Scientist: The target is a DUF6884 domain-containing protein from a Candidatus Lokiarchaeota archaeon, possibly a single domain of it: MPNRQIVIITGCSIKKQAKKAPAHKLYQGVVFKKVKDLAKLHDLDFMILSAKYGLIQSTEIIEPYDLVIKNKTDVLKLQEIVIPKLFQIENDYTLIILIMGRNYRAVIAPRFGEKYKMIHDYRGIGGLTSRLNKYLNSTLQDLLDDLENCRI

The starting minibinder is: SEEEDFKEFEKIIEERIAALKKLVAELKGKDPEKAEEFEFAAEQFEDHEGEELIDEFLERKKEIGAKKANAEFAEKYDERFKKLAKEYGFSVQ

Co-folded model of the target and the binder:
């Protein structure tokens, strides 16, 4: 019986190391690293929405790249490969926590439902960083309670 | 504390996001298609450029202290934002 009922899906960062690596090592941004630490602290599964590779496991070995989601066309193209994988993830998990910007959330948006929660802050990336710091100093239950007030 | 250091940082970003939203609304009244493009670019700027600037702020804080690092961060943010705004036809001089 899996006790893995919670997965975090985070966006990629533009800062990357120069050589191929497991995704969790490739992405070097400070917000990405805080999300990685959060998943480790609470023993949660951790996936990445990549502008190039779509939805990938944190352990997948990938090449560095220089792509971002720039427009609606990019969103639609990514949806073609991401949405089918979301069906399986929705079957495997009871809670899917999204930590990503608006352009990345748009890729997942057609699947939004009761299983999806979001860690986001209307104050922008500074507020998000402070919220992540708060959660890095919280129990999992405190984080989950707080999520009930941060609906998608 | 790290939390206190981030309070000024949060305010700097929050104020700029508000200004950005005003620019998007202004462009939307004139050219809705270009406003949509600008809105995507602004979100990408916040997601990626913002993250890079946070990383730089944290390193600079260690070297010159939080007050000076926040001033430096605001200047760098505004310089990058000015470039973005110019691409979409705004004067920020």
């Amino acid at each position: 019986m899996p006790n893995r009922q919670i997965v975090i899906i985070t966006g990629c960062s533009i800062k990357k190391q120069a050589k191929k690596a497991p995704a969790h090592k490739l992405y070097q941004g400070v917000v990405f690293k805080k999300v990685k630490d959060l998943a480790k602290l609470h023993d949660l599964d951790f996936m990445i929405l990549s502008a190039k590779y779509g939805l990938i496991q944190s352990t997948e070995i990938i090449e560095p790249y220089d792509l971002v989601i720039k427009n609606k066309t990019d969103v639609l193209k990514l949806q073609e490969i991401v949405i089918p994988k979301l069906f399986q993830i929705e079957n495997d998990y009871t809670l899917i926590i999204l930590i990503m910007g608006r352009n990345y959330r748009a890729v997942i948006a057609p699947r939004f439902g009761e299983k999806y929660k979001m860690i986001h802050d209307y104050r922008g990336i500074g507020g998000l960083t402070s919220r992540l710091n708060k959660y890095l100093n919280s129990t999992l239950q405190d984080l989950l309670d707080d999520l009930e007030n941060c609906r998608i | 504390s790290e939390e206190e250091d981030f309070k000024e940082f949060e305010k700097i970003i929050e104020e700029r996001i508000a200004a950005l939203k005003k620019l998007v609304a202004e462009l939307k009244g004139k050219d809705p298609e270009k406003a949509e493009e600008f809105e995507f670019a602004a979100e990408q700027f916040e997601d990626h450029e913002g993250e890079e600037l946070i990383d730089e702020f944290l390193e600079r804080k260690k070297e010159i202290g939080a007050k000076k690092a926040n001033a430096e961060f605001a200047e760098k943010y505004d310089e990058r934002f000015k470039k973005l705004a110019k691409e979409y036809g705004f004067s920020v001089q």

Colleague: All structures and binding effects here are computed, not measured.

Scientist: The first design is E39I/Q44V/E51L, all in binder helix 2. E39 forms a salt bridge with target R102, Q44 rests on target V68, and E51 hydrogen-bonds to the target backbone at V31 and F32. What happens?

Colleague: The modelled interaction gets much weaker, with no reliable placement of the binder. Hydrocarbon side chains cannot form those salt bridges or hydrogen bonds, a plausible cause, though the substitutions cannot be judged separately.

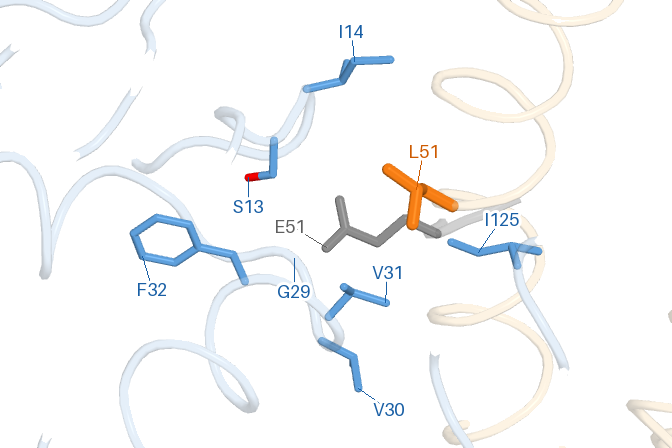
E51L near target V30, V31 and F32, with the old side chain gray, the new one orange and target residues blue. Dashes in these pictures mark polar contacts in a single prediction; the text follows the consensus of the predictions, so the two can differ.

Scientist: What about I17L, in helix 1? The isoleucine lies against target G124.

Colleague: That strengthens the modelled interaction, and the design becomes the parent sequence. Leucine only grazes target Y122, R123 and G124, but binder E43, E46 and L58 gain contacts with target N103, G124 and V30, respectively. Perhaps its different branching lets the helices settle better.

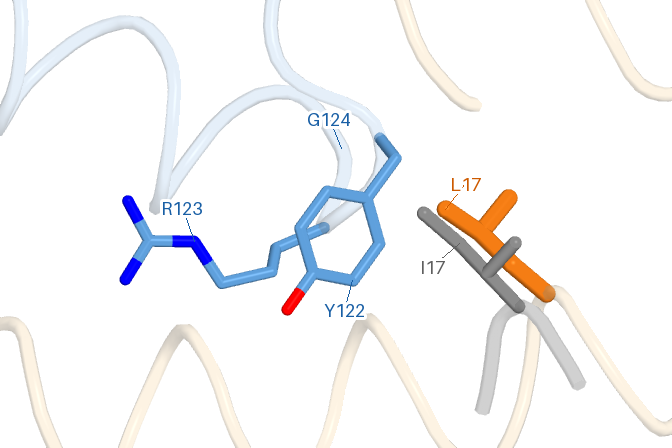
I17L beside target Y122, R123 and G124.

Scientist: In helix 1, E10 pairs with target R123, lies on G126 and G127, and hydrogen-bonds to S130. How does E10D fare?

Colleague: The modelled interaction weakens sharply. Aspartate hydrogen-bonds to the target backbone at G126 and G127, but loses the R123 salt bridge and the S130 bond. Binder E39 also leaves target R102, although salt bridges form elsewhere. The charge is unchanged, so glutamate's extra reach probably matters.

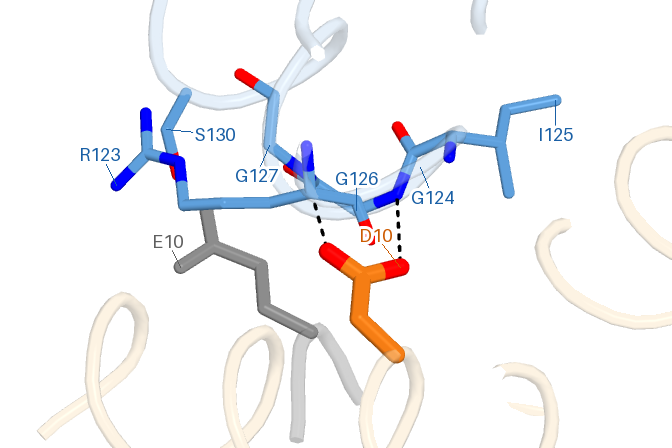
E10D with target R123, G126, G127 and S130.

Scientist: F40, in helix 2, nestles among target K70, N71, K72, V75 and N103, with a backbone hydrogen bond to N103. What does F40E do?

Colleague: It makes the modelled interaction far weaker and leaves the pose uncertain. Despite the nearby lysines, this site seems to need a broad nonpolar surface, which glutamate lacks.

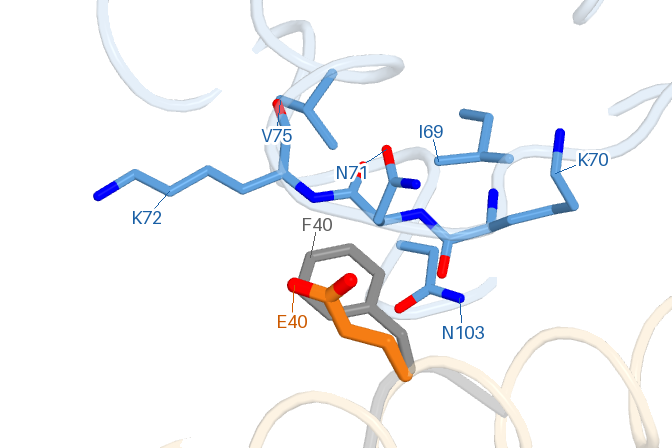
F40E laid onto the parent's pose, near target K70, K72, V75 and N103.

Scientist: Take E14M/E43K/D47E. In helix 1, E14 touches target R123. In helix 2, E43 meets target R102 and N103, while D47 skims G101, R102, Y104 and I125.

Colleague: The modelled interaction gets weaker. M14 still touches target R123, and E47 contacts Y104 and hydrogen-bonds to the G101 backbone. However, K43 keeps only R102, and binder E10 loses target G126, G127 and S130. Removing acids beside both arginines, and putting a positive charge by R102, may outweigh the gains.

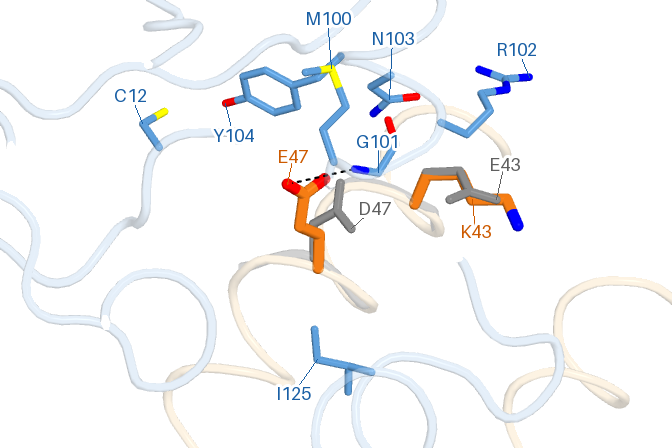
D47E and E43K near target G101, R102, N103 and Y104.

Scientist: And F40Q/E52L/D55T, in helix 2? F40 occupies the site around target V75, E52 has no stable partner, and D55 lies on target G29 and V30, hydrogen-bonding to the V30 backbone.

Colleague: A much weaker modelled interaction results, without a dependable pose. Losing the ring could be enough, given F40E, but the other substitutions may contribute.

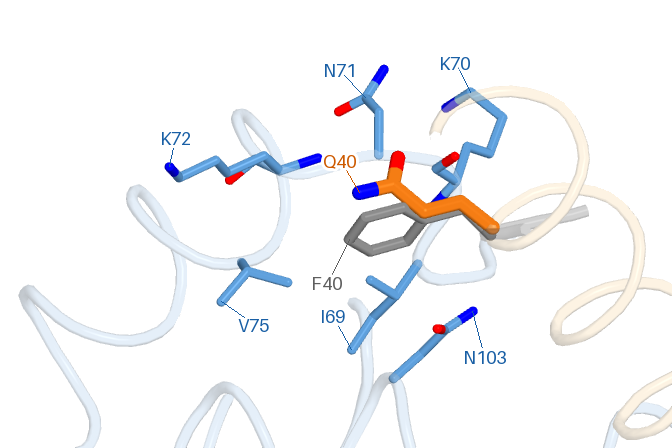
F40Q laid onto the parent's pose, near target K70, K72, V75 and N103.

Scientist: F6, in helix 1, leans on target T129. What comes of F6Y?

Colleague: The modelled interaction is essentially unchanged, so the parent sequence stays. Tyrosine leans on T129 too, suggesting that the ring does the work and the hydroxyl is simply tolerated.

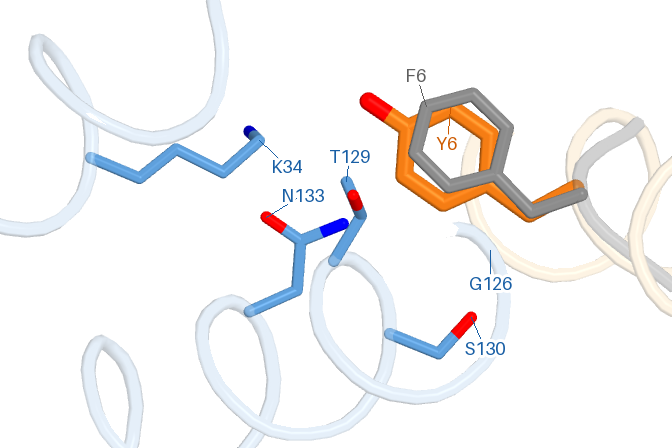
F6Y near target K34, T129 and N133.

Scientist: Consider E43Y/D47N/E51M, in helix 2. E43 contacts target R102 and N103, and D47 brushes the area around G101. E51 touches target G29 and V31 and hydrogen-bonds to the backbone of V30, V31 and F32.

Colleague: Here the modelled interaction gets far weaker. Y43 retains only target R102, N47 remains peripheral, and M51 lies against V31 and I125 without the hydrogen bonds. Backbone NH groups at a helix's start suit a carboxylate, so losing E51 is a likely cause, though two other acids disappear with it.

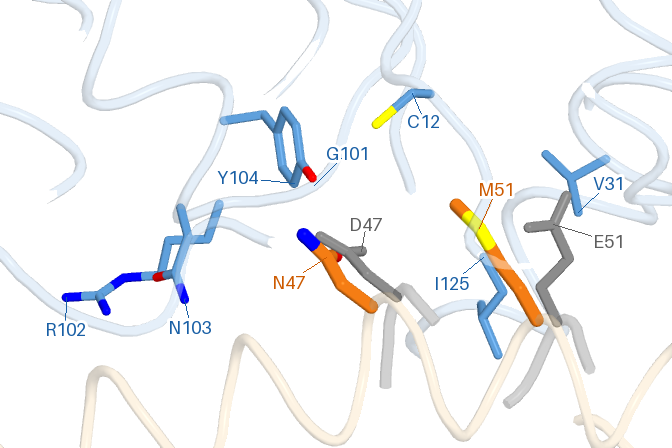
E51M and D47N near target V31, G101, Y104 and I125.

Scientist: What about D55A, in helix 2? The aspartate touches target G29 and hydrogen-bonds to the V30 backbone.

Colleague: The modelled interaction weakens. Alanine scarcely reaches V30, and binder L58 loses its contact there too. The aspartate's hydrogen bond probably holds this end of the helix against the target.

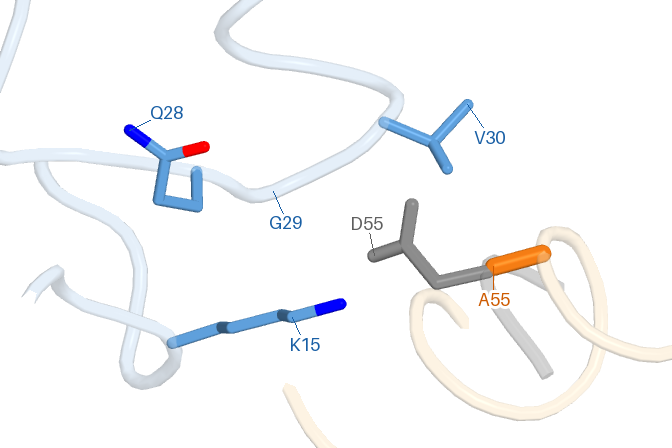
D55A beside target G29 and V30.

Scientist: In helix 2, E46 lies against target G124 and I125 and hydrogen-bonds to the I125 backbone. How does E46S compare?

Colleague: It gives a weaker modelled interaction. Serine makes only glancing contact with either residue. Binder E43 and D55 gain salt bridges with target R102 and K15, but binder E39, E43 and H48 lose packing against target R102, N103 and V68, respectively. The cost may lie in that wider rearrangement.

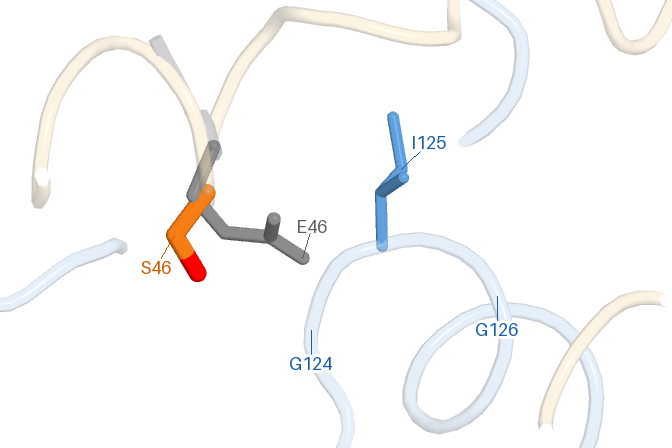
E46S beside target G124, I125 and G126.

Scientist: F6D replaces the helix 1 ring that rests on target T129. What is predicted?

Colleague: The modelled interaction becomes much weaker. Aspartate finds no lasting partner, and despite new contacts elsewhere, binder E10 loses its packing on target G126 and G127. Since tyrosine is tolerated, a large ring here probably helps seat helix 1.

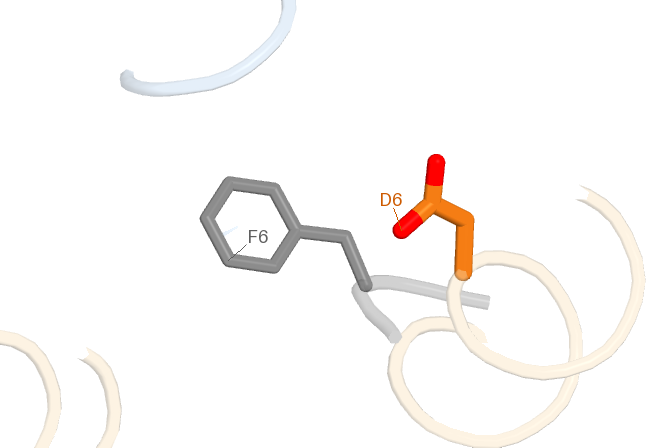
F6D, with the old binder laid onto the new pose.

Scientist: Next is Q44H/H48E/K83E. In helix 2, Q44 touches target V68, while H48 contacts I14, V68 and Y104 and hydrogen-bonds to Y104. K83, in helix 3, has no regular contact with the target.

Colleague: The modelled interaction gets stronger, making this the parent sequence, with I17L retained. H44 spans target I14 and V68, and E48 preserves the old histidine's contacts, including the hydrogen bond. E83 stays off the interface. Binder F40 gains target I69, while binder E46 loses its packing on I125. Fuller coverage of the nonpolar patch may help, as may extra negative charge facing a basic target, but no substitution can be credited alone.

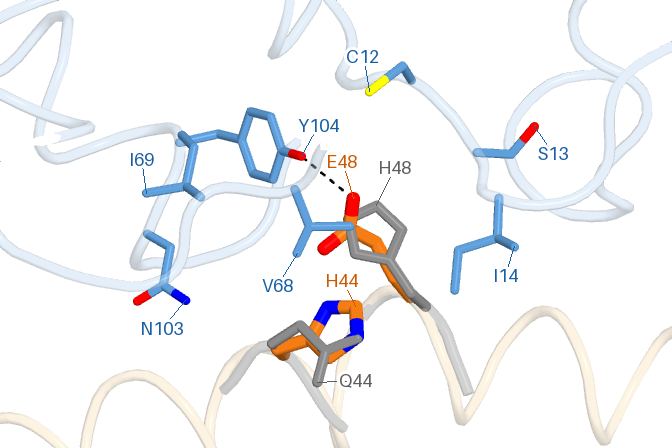
H48E and Q44H near target I14, V68 and Y104.

Scientist: How about E10L/E46A/D78G? E10 lies on target G126 and G127 and hydrogen-bonds to S130, E46 touches target G124, and D78, in helix 3, has no steady target partner.

Colleague: With these, the modelled interaction gets weaker. L10 keeps only target G126, A46 just brushes I125, and G78 remains off the interface. Binder E2 loses its salt bridge to target K34, and binder F6 leaves T129. Leucine's inability to hydrogen-bond to S130 may loosen helix 1, though glycine could also destabilize helix 3.

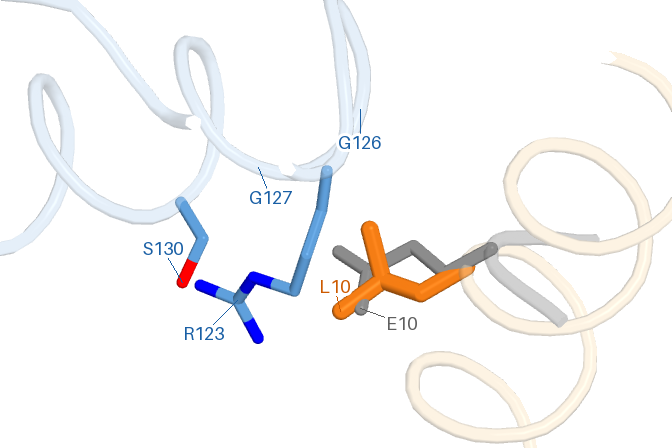
E10L with target G126, G127 and S130.

Scientist: Then E37D/E46A/G50A, all in helix 2. E37 has no consistent target contact, E46 rests on target G124, and G50 grazes I125.

Colleague: The modelled interaction holds about level, and the parent sequence stays. D37 lightly touches target K70 and N71, A50 still grazes I125, and A46 makes a backbone-to-backbone hydrogen bond with I125. Binder F6, E36 and E51 add contacts with target K34, K72 and I125, respectively. Glutamate at 46 seems dispensable in this combination, perhaps because that hydrogen bond needs no side chain.

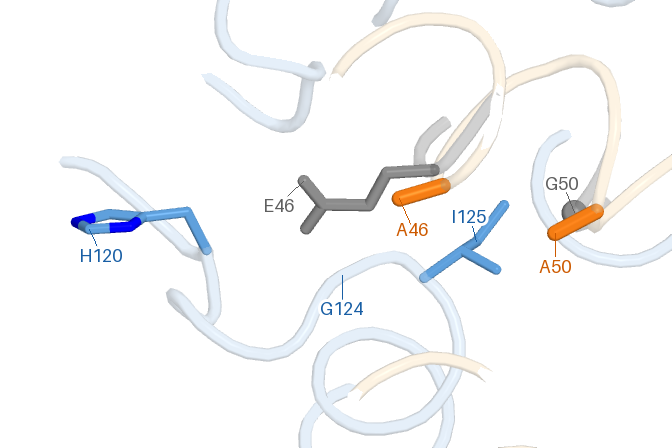
E46A and G50A near target G124 and I125.

Scientist: What follows from E14M/E48I/E51V? E14 touches target Y122 and R123, E48 hydrogen-bonds to Y104 beside I14 and V68, and E51 bonds to the target backbone from V30 to F32.

Colleague: The modelled interaction is far weaker, and no convincing pose emerges. None of the replacements can keep those hydrogen bonds. Every design replacing E51 fares very poorly, which points to that residue, though it never changes alone.

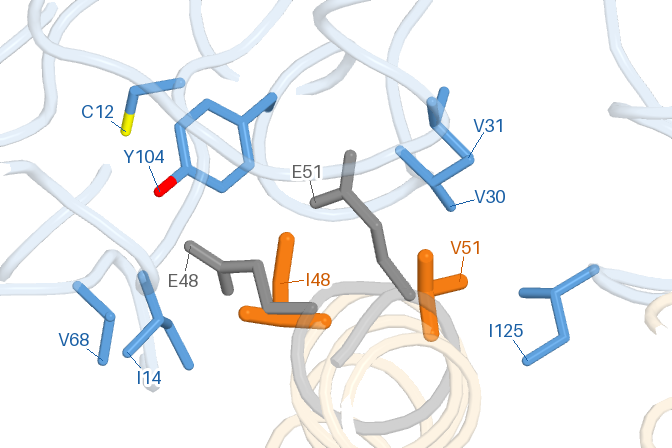
E51V and E48I near target I14, V31, V68 and Y104.

Scientist: And G50A by itself, where the helix 2 glycine only skims target I125?

Colleague: That weakens the modelled interaction. Alanine skims I125 as well, and binder F9 gains contact with target G126. The contacts explain neither the decline nor its absence alongside E37D/E46A.

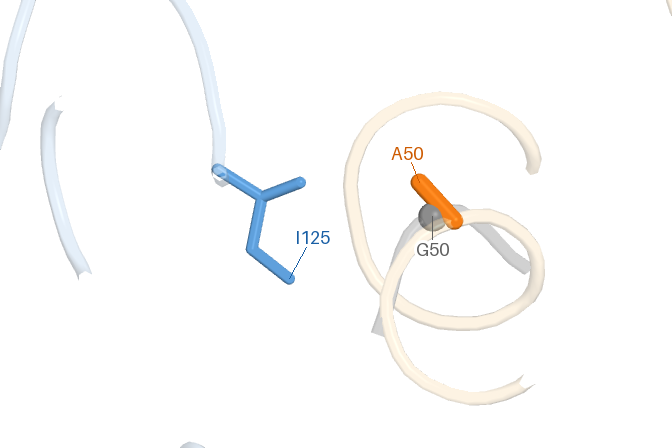
G50A beside target I125.

Scientist: Which design is best overall?

Colleague: The one carrying I17L/Q44H/H48E/K83E. Its modelled interaction is much stronger than the starting design's, and its interface is confidently predicted: SEEEDFKEFEKIIEERLAALKKLVAELKGKDPEKAEEFEFAAEHFEDEEGEELIDEFLERKKEIGAKKANAEFAEKYDERFKELAKEYGFSVQ

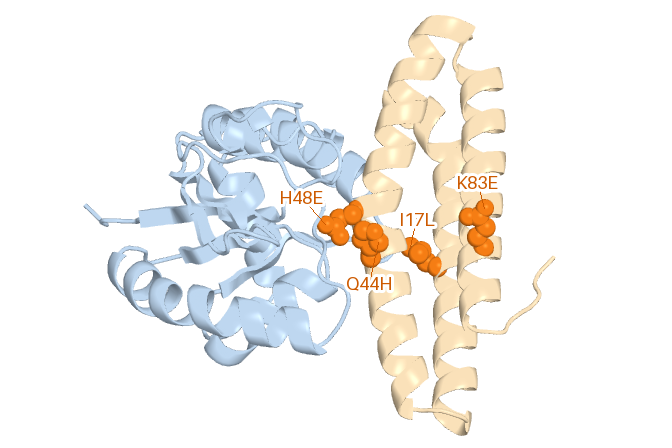
The final complex, with the target pale blue, the binder pale orange and side chains that differ from the start as orange spheres.

Scientist: What does this target want from a binder?

Colleague: The predictions favor aromatic anchors with precisely placed acids. In helix 1, that means phenylalanine or tyrosine at 6 against target T129, glutamate at 10 reaching S130, and leucine over isoleucine at 17. In helix 2, they favor F40 in the site around target V75 and N103, and D55 at the V30 backbone.

Combined substitutions suggest keeping binder E51 at the target's V30 to F32 backbone and binder E39 and E43 by target R102. They also support binder H44 and E48 over target I14 and V68, with a hydrogen bond to Y104.

The predictions argue against trading either ring for a charged or polar group, shortening E10 or D55, and replacing hydrogen-bonding acids with nonpolar side chains. Serine at 46 and alanine at 50 are each unfavorable alone, although alanines at both positions are tolerated together with E37D.